# Mutating a nanobody against a Pseudomonas DUF4440 protein

The target is a DUF4440 domain-containing protein from Pseudomonas.

Target sequence: MELEQLLFGLEEELLEGATRSDAVRLSQLLADDFVEFGASGNVWGCKDEVIAGLQEEVFSVRRMSGFAVKVLGEGVALVTYRCHREGVGDSLRSSVWREEKGRWRMVFHQGTPAAVV

Starting nanobody, numbered sequentially along the chain: QVQLQESGGGLVQPGGSLRLSCAASGDISTFLDWGWYRQSPGKQRELVATIDRDGGTSHVYSVKGRFTISRENAKNAWYLQMNSLKPEDTGVYYCHAGGYLDRDSWGQGTQVTVSS

The two are predicted to dock like this:
């Protein structure tokens, strides 16, 4: 499986309500040193808080467009895409993924609000 | 699940003041920040102000010095004090709680109309 196809599947899975409410799967997809820059400009870095918070989420459907992967080195990739949420708006998203013992985990995530196109 | 409800909107003359309140039901401790957005007809919803867990605040430039966000942990609530209101402040104001991976909760919105 090409890396772009693999990471697209992982990012797409993270947008699904079933995955977002699944603590075990989230723990597999997120690195232990995961950090996020929130869309409001705050810095957040606690994997257990991600898992706990998403258990309480009222889910809404998200769509990706413009998905791209840039390989930064062996076992390290940057992912970017536009995320659309009906009734909320668009954001540009970036993630850094790292391969750890044959498993890809998200190390970093950031969203930036963007105009709807 | 968490539910948010705004109150305090209404009709006010230019130069006037309003105080918006957001009351939350349920556990908001797993959110990371709280805020207010507004939406004018035909426009995208835009951020107005945020407050984080440590009490740090941020306001968009157009409201800085006129609007003040605050939070009252004991009441599960946060507020937007809006002073020196202008016609361009007219819109629907939404309270918001935000978290990881684009997790959030929104209120239903309260109308603010600034008109002479």

All structures and binding changes here are computed predictions, not lab measurements.

## 1. Leu32Met, Asp33Phe, Asp52Ala and Tyr100Leu

The binder's Leu32 rests on target Trp44, Asp33 hydrogen-bonds to target Ser40 and Asn42, and Asp52 grazes that asparagine. In CDR3, Tyr100 nestles among target Phe34, Glu36, Trp44, Glu49 and Val50. Is predicted binding preserved when all four change?

Result: No, it's reduced, and the starting design remains the parent sequence.

The variant has no reliable pose. Losing Asp33's hydrogen bonds or Tyr100's ring could matter, but the effects cannot be separated.

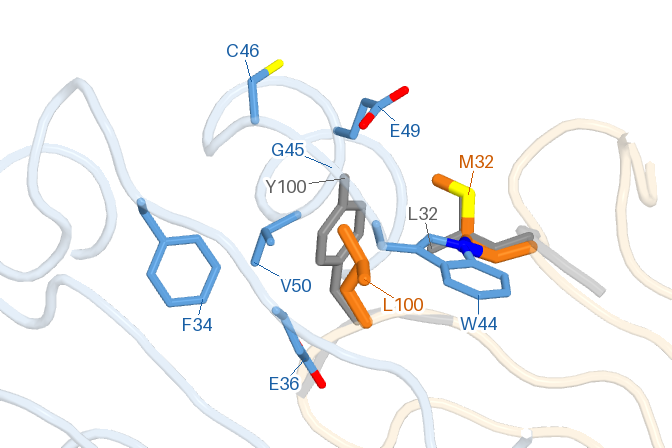
Tyr100Leu and Leu32Met near target Trp44, Glu49 and Val50, with old side chains gray, new ones orange and target residues blue. These views use one predicted model apiece and draw its polar contacts as dashes; the text follows the consensus of the predictions, so the two can differ.

## 2. Arg103Tyr

Arg103 in CDR3 hydrogen-bonds to the backbone of target Gly53 and lies along Leu54, Glu56 and Glu57. What is the predicted verdict on tyrosine: tighter, looser or the same?

Result: Much looser, so the parent sequence stays.

No convincing complex emerges. A rigid ring may fit poorly where the flexible arginine follows the surface.

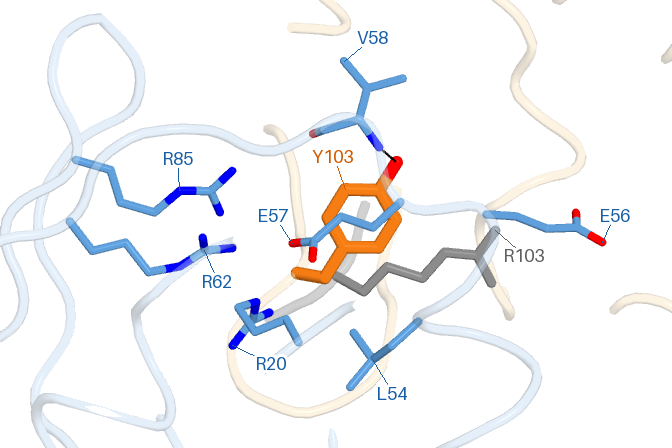
Arg103Tyr beside target Leu54, Glu56 and Glu57.

## 3. Leu101Ser and Asp104Glu

In CDR3, Leu101 touches target Val50, Leu54 and His109 while its backbone bonds to Arg20 and Glu36. The binder's Asp104 forms a salt bridge with target Arg85. Would these mutations hurt the modelled grip?

Result: Yes, they are predicted to weaken it greatly, and both are dropped.

The binder cannot be placed with confidence. Serine probably gives up hydrophobic packing, though the longer acid at 104 may contribute.

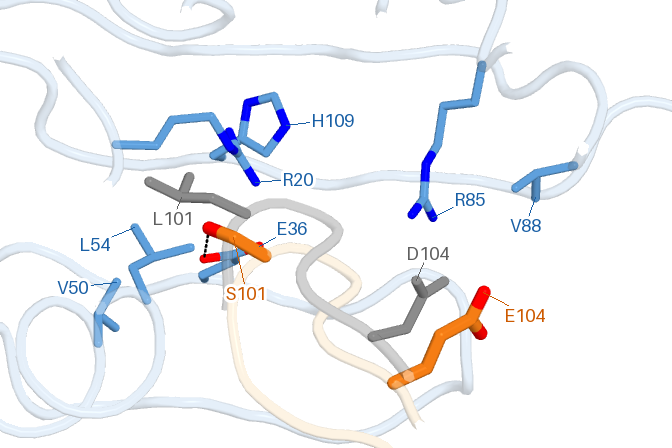
Leu101Ser and Asp104Glu with target Val50, Leu54, Arg85 and His109.

## 4. Asp102Leu

Asp102 in CDR3 forms salt bridges with target Arg62, Arg85 and Arg93. Is predicted binding tighter or looser with leucine?

Result: Looser, so aspartate stays.

The pose becomes uncertain. Leucine branches much like aspartate, but it likely leaves the arginine cluster without a polar partner.

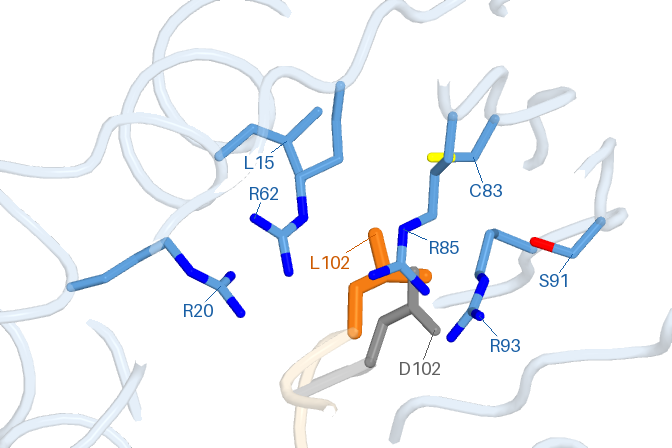
Asp102Leu among target Arg62, Arg85 and Arg93.

## 5. Ser29Phe and Tyr100Phe

Ser29 in CDR1 has no consistent target contact. Tyr100, besides its packing, hydrogen-bonds to target Glu49 and the backbone of Gly45 and Cys46. Is this variant predicted to be the better binder?

Result: No, it is predicted to be comparable, and the parent sequence stays.

Phe29 finds no steady partner either. Phe100 loses the hydrogen bonds but still meets target Phe34, Glu36, Trp44 and Val50, suggesting that the ring matters more than the hydroxyl.

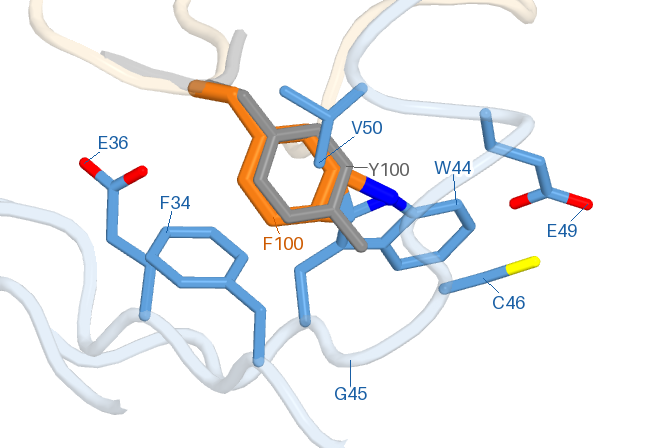
Tyr100Phe with target Phe34, Trp44, Glu49 and Val50.

## 6. Thr30Ser, Trp34Tyr, Gly98Ala and Arg103Tyr

Thr30 in CDR1 skims target Ala52, Gly53 and Glu56, on the helix that the binder's Arg103 also holds. The binder's Trp34 and Gly98 make no lasting contact. Does predicted binding survive these mutations intact?

Result: No, it's reduced, and none is carried forward.

There is no dependable pose to inspect. Arg103Tyr is the likeliest cause, since it is damaging alone.

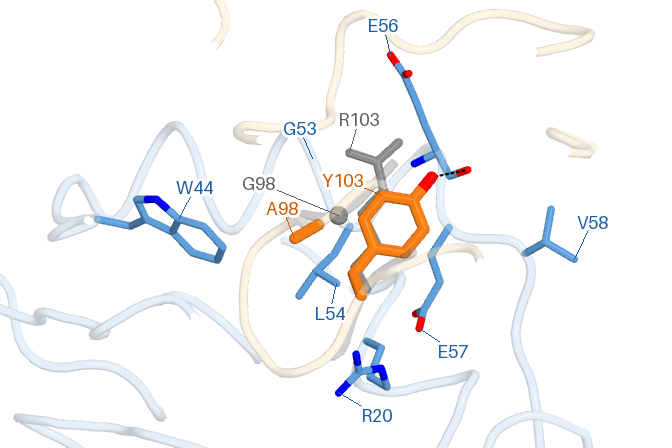
Arg103Tyr and Gly98Ala with target Trp44, Gly53 and Glu56.

## 7. Asp102Asn

This mutation removes the charge that pairs Asp102 with target Arg62, Arg85 and Arg93, while keeping its shape. Is predicted binding tighter, looser or the same?

Result: About the same, so the parent sequence keeps aspartate.

Asn102 retains the backbone hydrogen bonds to Arg62 and Arg85 and hydrogen-bonds to Arg93. Set beside leucine, this suggests that a compact polar group matters more than a full negative charge.

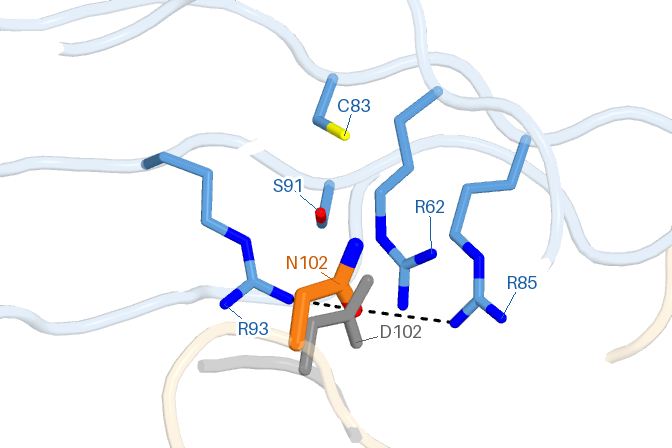
Asp102Asn facing target Arg62, Arg85 and Arg93.

## 8. Leu32Ala and Asp104Thr

Leu32 in CDR1 leans on target Trp44, and Asp104 in CDR3 pairs with target Arg85. Would this variant hurt the predicted grip?

Result: No, it is expected to improve it, and the variant becomes the parent sequence.

Ala32 still touches Trp44, and Thr104 bonds to Arg85 through its backbone. The binder's Asp33 gains a hydrogen bond to Trp44, although its Arg53 loses a salt bridge with target Glu49. A smaller residue at 32 may let CDR1 settle against the target strand, but either mutation could be responsible.

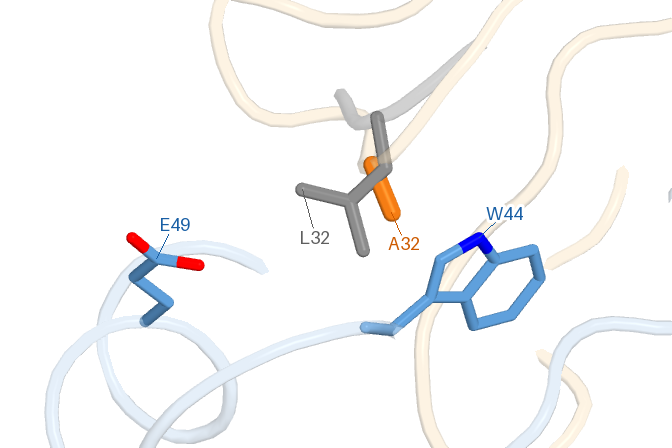
Leu32Ala near target Trp44 and Glu49.

## 9. Asp52Ser, Gly99Pro, Tyr100Arg and Leu101Val

The binder's Asp52 grazes target Asn42, and Gly99 brushes target Glu36 and Trp44. Tyr100 and Leu101 together cover target Trp44, Val50, Leu54 and His109. Should we expect tighter or looser binding?

Result: Far looser in the prediction, so all four are discarded.

No trustworthy pose is found. Arginine puts charge on a largely hydrophobic patch and proline constrains the loop, either of which might dislodge CDR3.

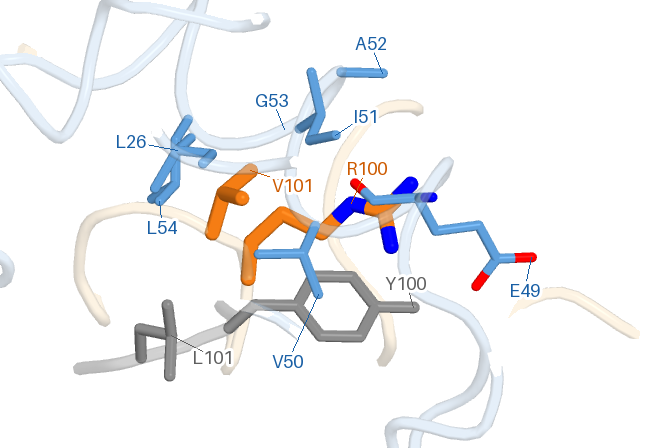
Tyr100Arg and Leu101Val, overlaid on the parent's pose, near target Glu49, Val50 and Leu54.

## 10. Thr30Ser, Thr50Ile, Gly98Ala and Arg103Gly

Thr30 touches target Glu56, Thr50 in CDR2 meets target Ser40, and Gly98 just reaches target Trp44. Arg103 still lies along the target from Gly53 to Glu57. Is this variant predicted to bind better?

Result: Yes, and all four mutations enter the parent sequence.

Ser30 and Ile50 keep the same partners, Ala98 sits against Trp44, and Gly103 makes only glancing contact. Elsewhere, the binder's His96 reaches target Ala39, and its Asp27 ends up near target Glu56.

The arginine is evidently dispensable in this setting. Added loop flexibility and alanine's methyl group may both help, but neither is tested alone.

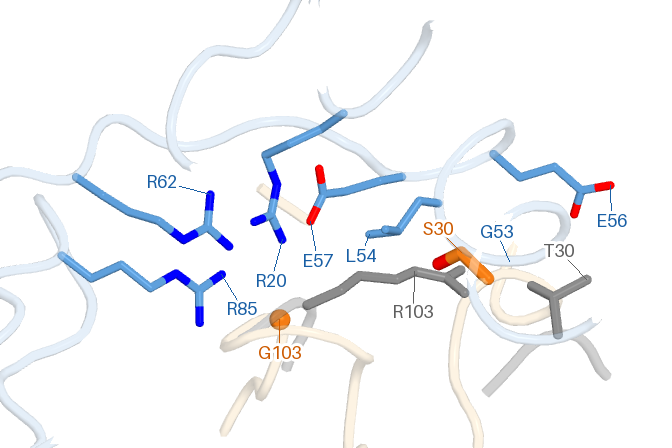
Arg103Gly and Thr30Ser with target Gly53, Glu56 and Glu57.

## 11. Tyr100His

Tyr100 now lies against target Trp44, Glu49, Val50, Gly53 and Leu54, with its backbone bonded to Arg20. Is predicted binding preserved with histidine?

Result: No, it's sharply reduced, and tyrosine stays.

The binder has no well-defined placement. Since phenylalanine is tolerated in an earlier parent, histidine is probably too small or polar for this patch.

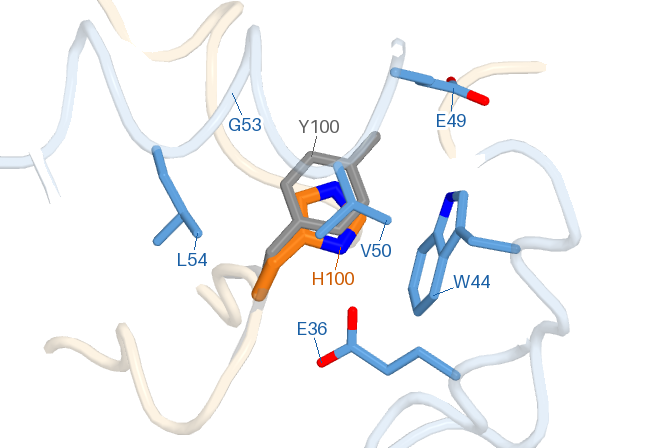
Tyr100His among target Trp44, Val50 and Leu54.

## 12. Asp27His

Asp27 in CDR1 sits close to target Glu56, putting two negative charges together. What is the computed verdict: tighter, looser or the same?

Result: Tighter, and His27 joins the parent sequence.

Histidine only brushes Glu56, and no contacts are gained elsewhere. The benefit therefore seems to come from relieving repulsion.

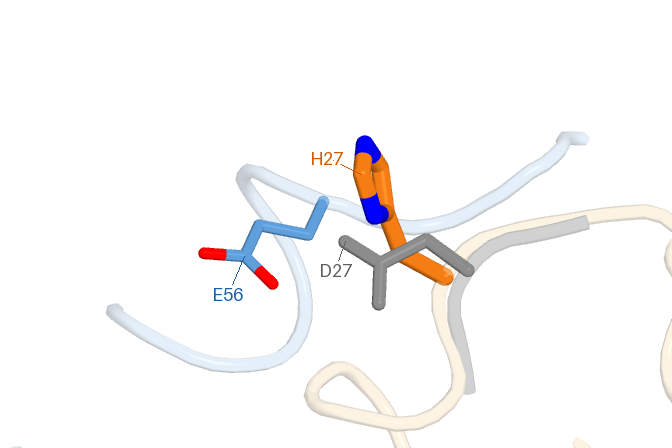
Asp27His beside target Glu56.

## 13. Asp102Tyr and Thr104Trp

Asp102 has salt bridges with target Arg62 and Arg93, while Thr104's backbone bonds to target Arg85. Would two aromatic replacements hurt the modelled grip?

Result: Yes, they are predicted to weaken it, and neither is kept.

Tyr102 spreads over target Gly38, Ala39, Ser91, Arg93 and Gly111, and Trp104 reaches target Val88, Gly89 and Ser91. However, the salt bridges disappear, as do the hydrogen bonds from binder Asp33 to target Trp44 and from binder Leu101 to target Arg20. The added packing apparently cannot repay those losses.

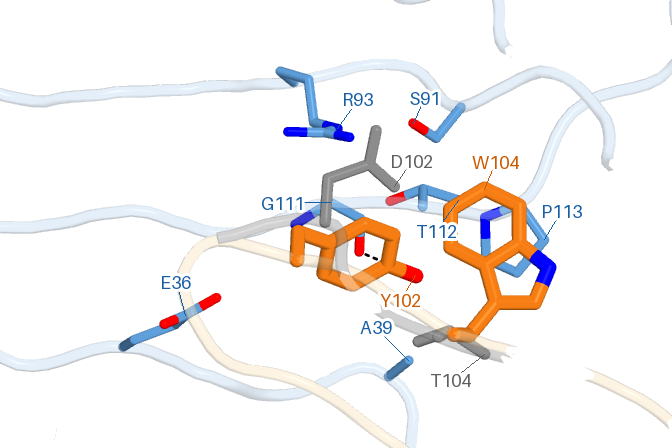
Asp102Tyr and Thr104Trp with target Ala39, Ser91, Arg93 and Gly111.

## 14. Ser29Lys, Asp33Glu, Gly99Arg and Asp102Ile

Ser29 now hydrogen-bonds to target Glu56, and Asp33 to target Ser40, Asn42 and Trp44. The binder's Gly99 skims that tryptophan, while Asp102 engages the target's arginines. Is modelled binding tighter or looser afterward?

Result: Much looser, leaving the parent sequence unchanged.

The new contacts cannot be read with confidence. Disturbing two polar networks at once is a plausible cause, and Arg99 may add crowding.

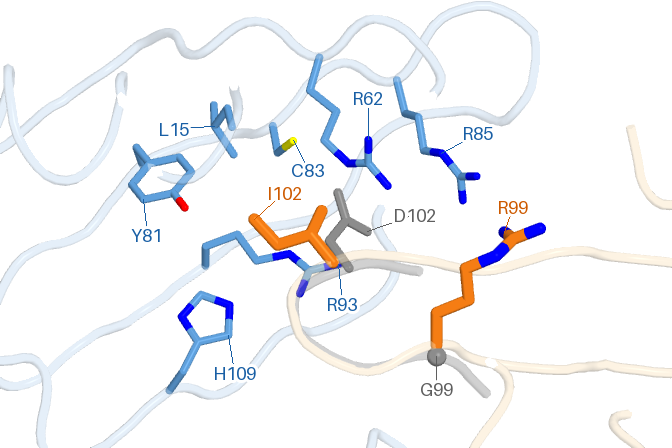
Asp102Ile and Gly99Arg near target Arg62, Arg85 and Arg93.

## 15. Gly99Arg, Leu101Tyr, Asp102Val and Thr104Val

Within CDR3, Gly99 lies by target Trp44, Leu101 touches target His109, and Asp102 and Thr104 bond to the target's arginine cluster. Is this variant predicted to be the better binder?

Result: No, it is predicted to be far worse and is set aside.

No credible pose results. Valine at 102 may share leucine's lack of a polar group, though the other mutations could also contribute.

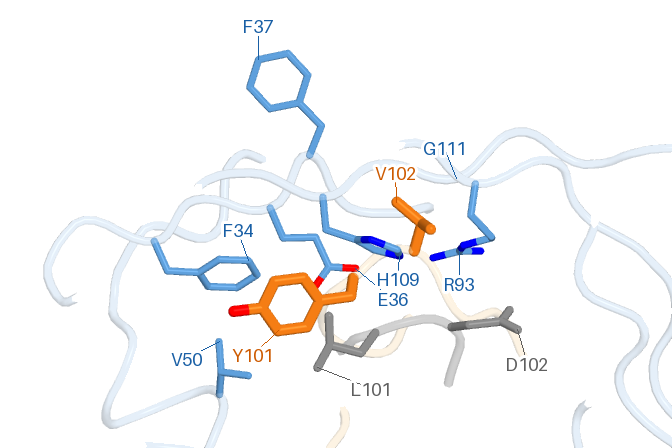
Leu101Tyr and Asp102Val, overlaid on the parent's pose, near target Glu36, Arg93 and His109.

## 16. His96Met

His96, at the base of CDR3, rests against target Ala39. Is predicted binding preserved with methionine?

Result: Preserved and improved, so Met96 enters the parent sequence.

Met96 contacts target Ser40. The binder's Thr104 regains contact with Ala39, while its Ala98 loses touch with Ser40. A flexible, nonpolar side chain may fit this target loop better than a rigid ring.

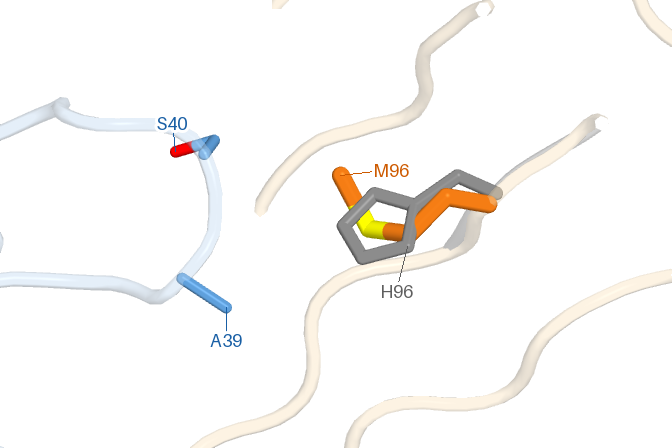
His96Met next to target Ala39 and Ser40.

## 17. Asp33Asn

Asp33 in CDR1 both touches and hydrogen-bonds to target Ser40, Asn42 and Trp44. With its neutral counterpart, is predicted binding tighter, looser or the same?

Result: Far looser, so aspartate stays.

Asn33 keeps only the hydrogen bond to Ser40. The site probably needs both carboxylate oxygens as acceptors, and asparagine turns one into a donor. The same swap is tolerated at binder position 102, so how conservative a mutation is depends on its partners.

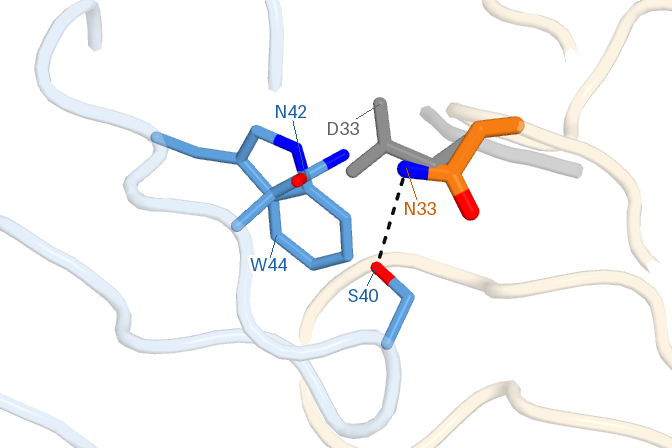
Asp33Asn with target Ser40, Asn42 and Trp44.

## 18. Ser30Thr, Met96His, Ala98Gly and Gly103Phe

The binder's Ser30, Met96 and Ala98 touch target Glu56, Ser40 and Trp44 respectively, and all revert to their starting residues. Gly103 lightly brushes target Arg62 and Arg85. Would this variant hurt the expected grip?

Result: Yes, it is predicted to weaken it severely, and the parent sequence stands.

The binding pose is unresolved. Undoing His96Met likely costs something, and phenylalanine at 103 may fit as poorly as tyrosine.

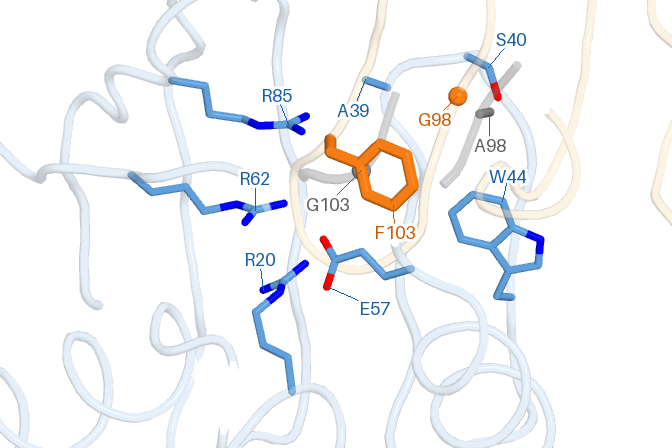
Gly103Phe and Ala98Gly with target Ser40, Trp44, Arg62 and Arg85.

## 19. Asp102Trp

Asp102 pairs with target Arg62 and Arg93, and its backbone bonds to Arg62 and Arg85. Is computed binding tighter or looser with tryptophan?

Result: Looser, so aspartate is retained.

Trp102 covers target Gly38, Ala39, Ser91, Arg93 and Gln110 through Pro113, and its backbone bonds switch to Glu36 and Arg93. As with tyrosine, broad contact seems a poor substitute for a compact polar fit among the arginines.

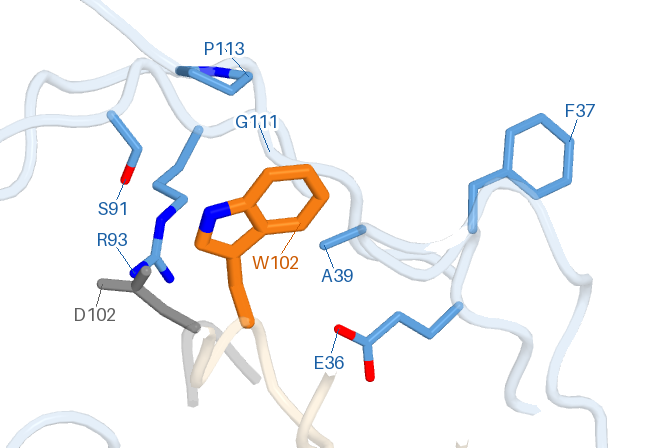
Asp102Trp near target Ala39, Arg93, Gly111 and Pro113.

## What this target wants from a binder

The best design is variant 16, which is predicted to bind far better than the start. It carries Asp27His, Thr30Ser, Leu32Ala, Thr50Ile, His96Met, Gly98Ala, Arg103Gly and Asp104Thr, and its interface is modelled with confidence.

Final sequence: QVQLQESGGGLVQPGGSLRLSCAASGHISSFADWGWYRQSPGKQRELVAIIDRDGGTSHVYSVKGRFTISRENAKNAWYLQMNSLKPEDTGVYYCMAAGYLDGTSWGQGTQVTVSS

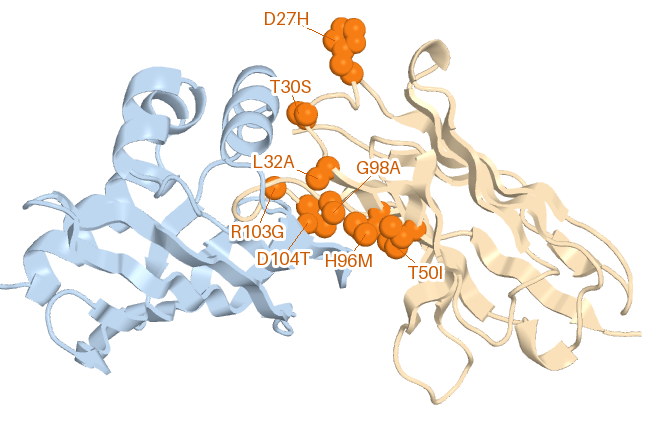
The final complex, with the target pale blue, the binder pale orange and side chains that differ from the start as orange spheres.

The predictions favor three binder anchors. Position 33 wants aspartate to hydrogen-bond with target Ser40, Asn42 and Trp44. Position 100 wants a tyrosine or phenylalanine ring against target Trp44 and Val50. Position 102 wants a compact polar residue, aspartate or asparagine, among target Arg62, Arg85 and Arg93. Leu101, whose backbone bonds to target Arg20 and Glu36, also looks worth keeping, though it is never mutated alone.

Around these anchors, the predictions favor methionine at 96 beside target Ser40, and histidine over an acid at 27 near target Glu56. Small residues at 30, 32, 98 and 103, along with the binder's Ile50 and Thr104, are supported only in combination.

The changes to avoid are asparagine at 33, histidine at 100, hydrophobic or aromatic residues at 102, and aromatic rings at 103. On this surface, extra packing is not predicted to make up for losing well-matched polar contacts.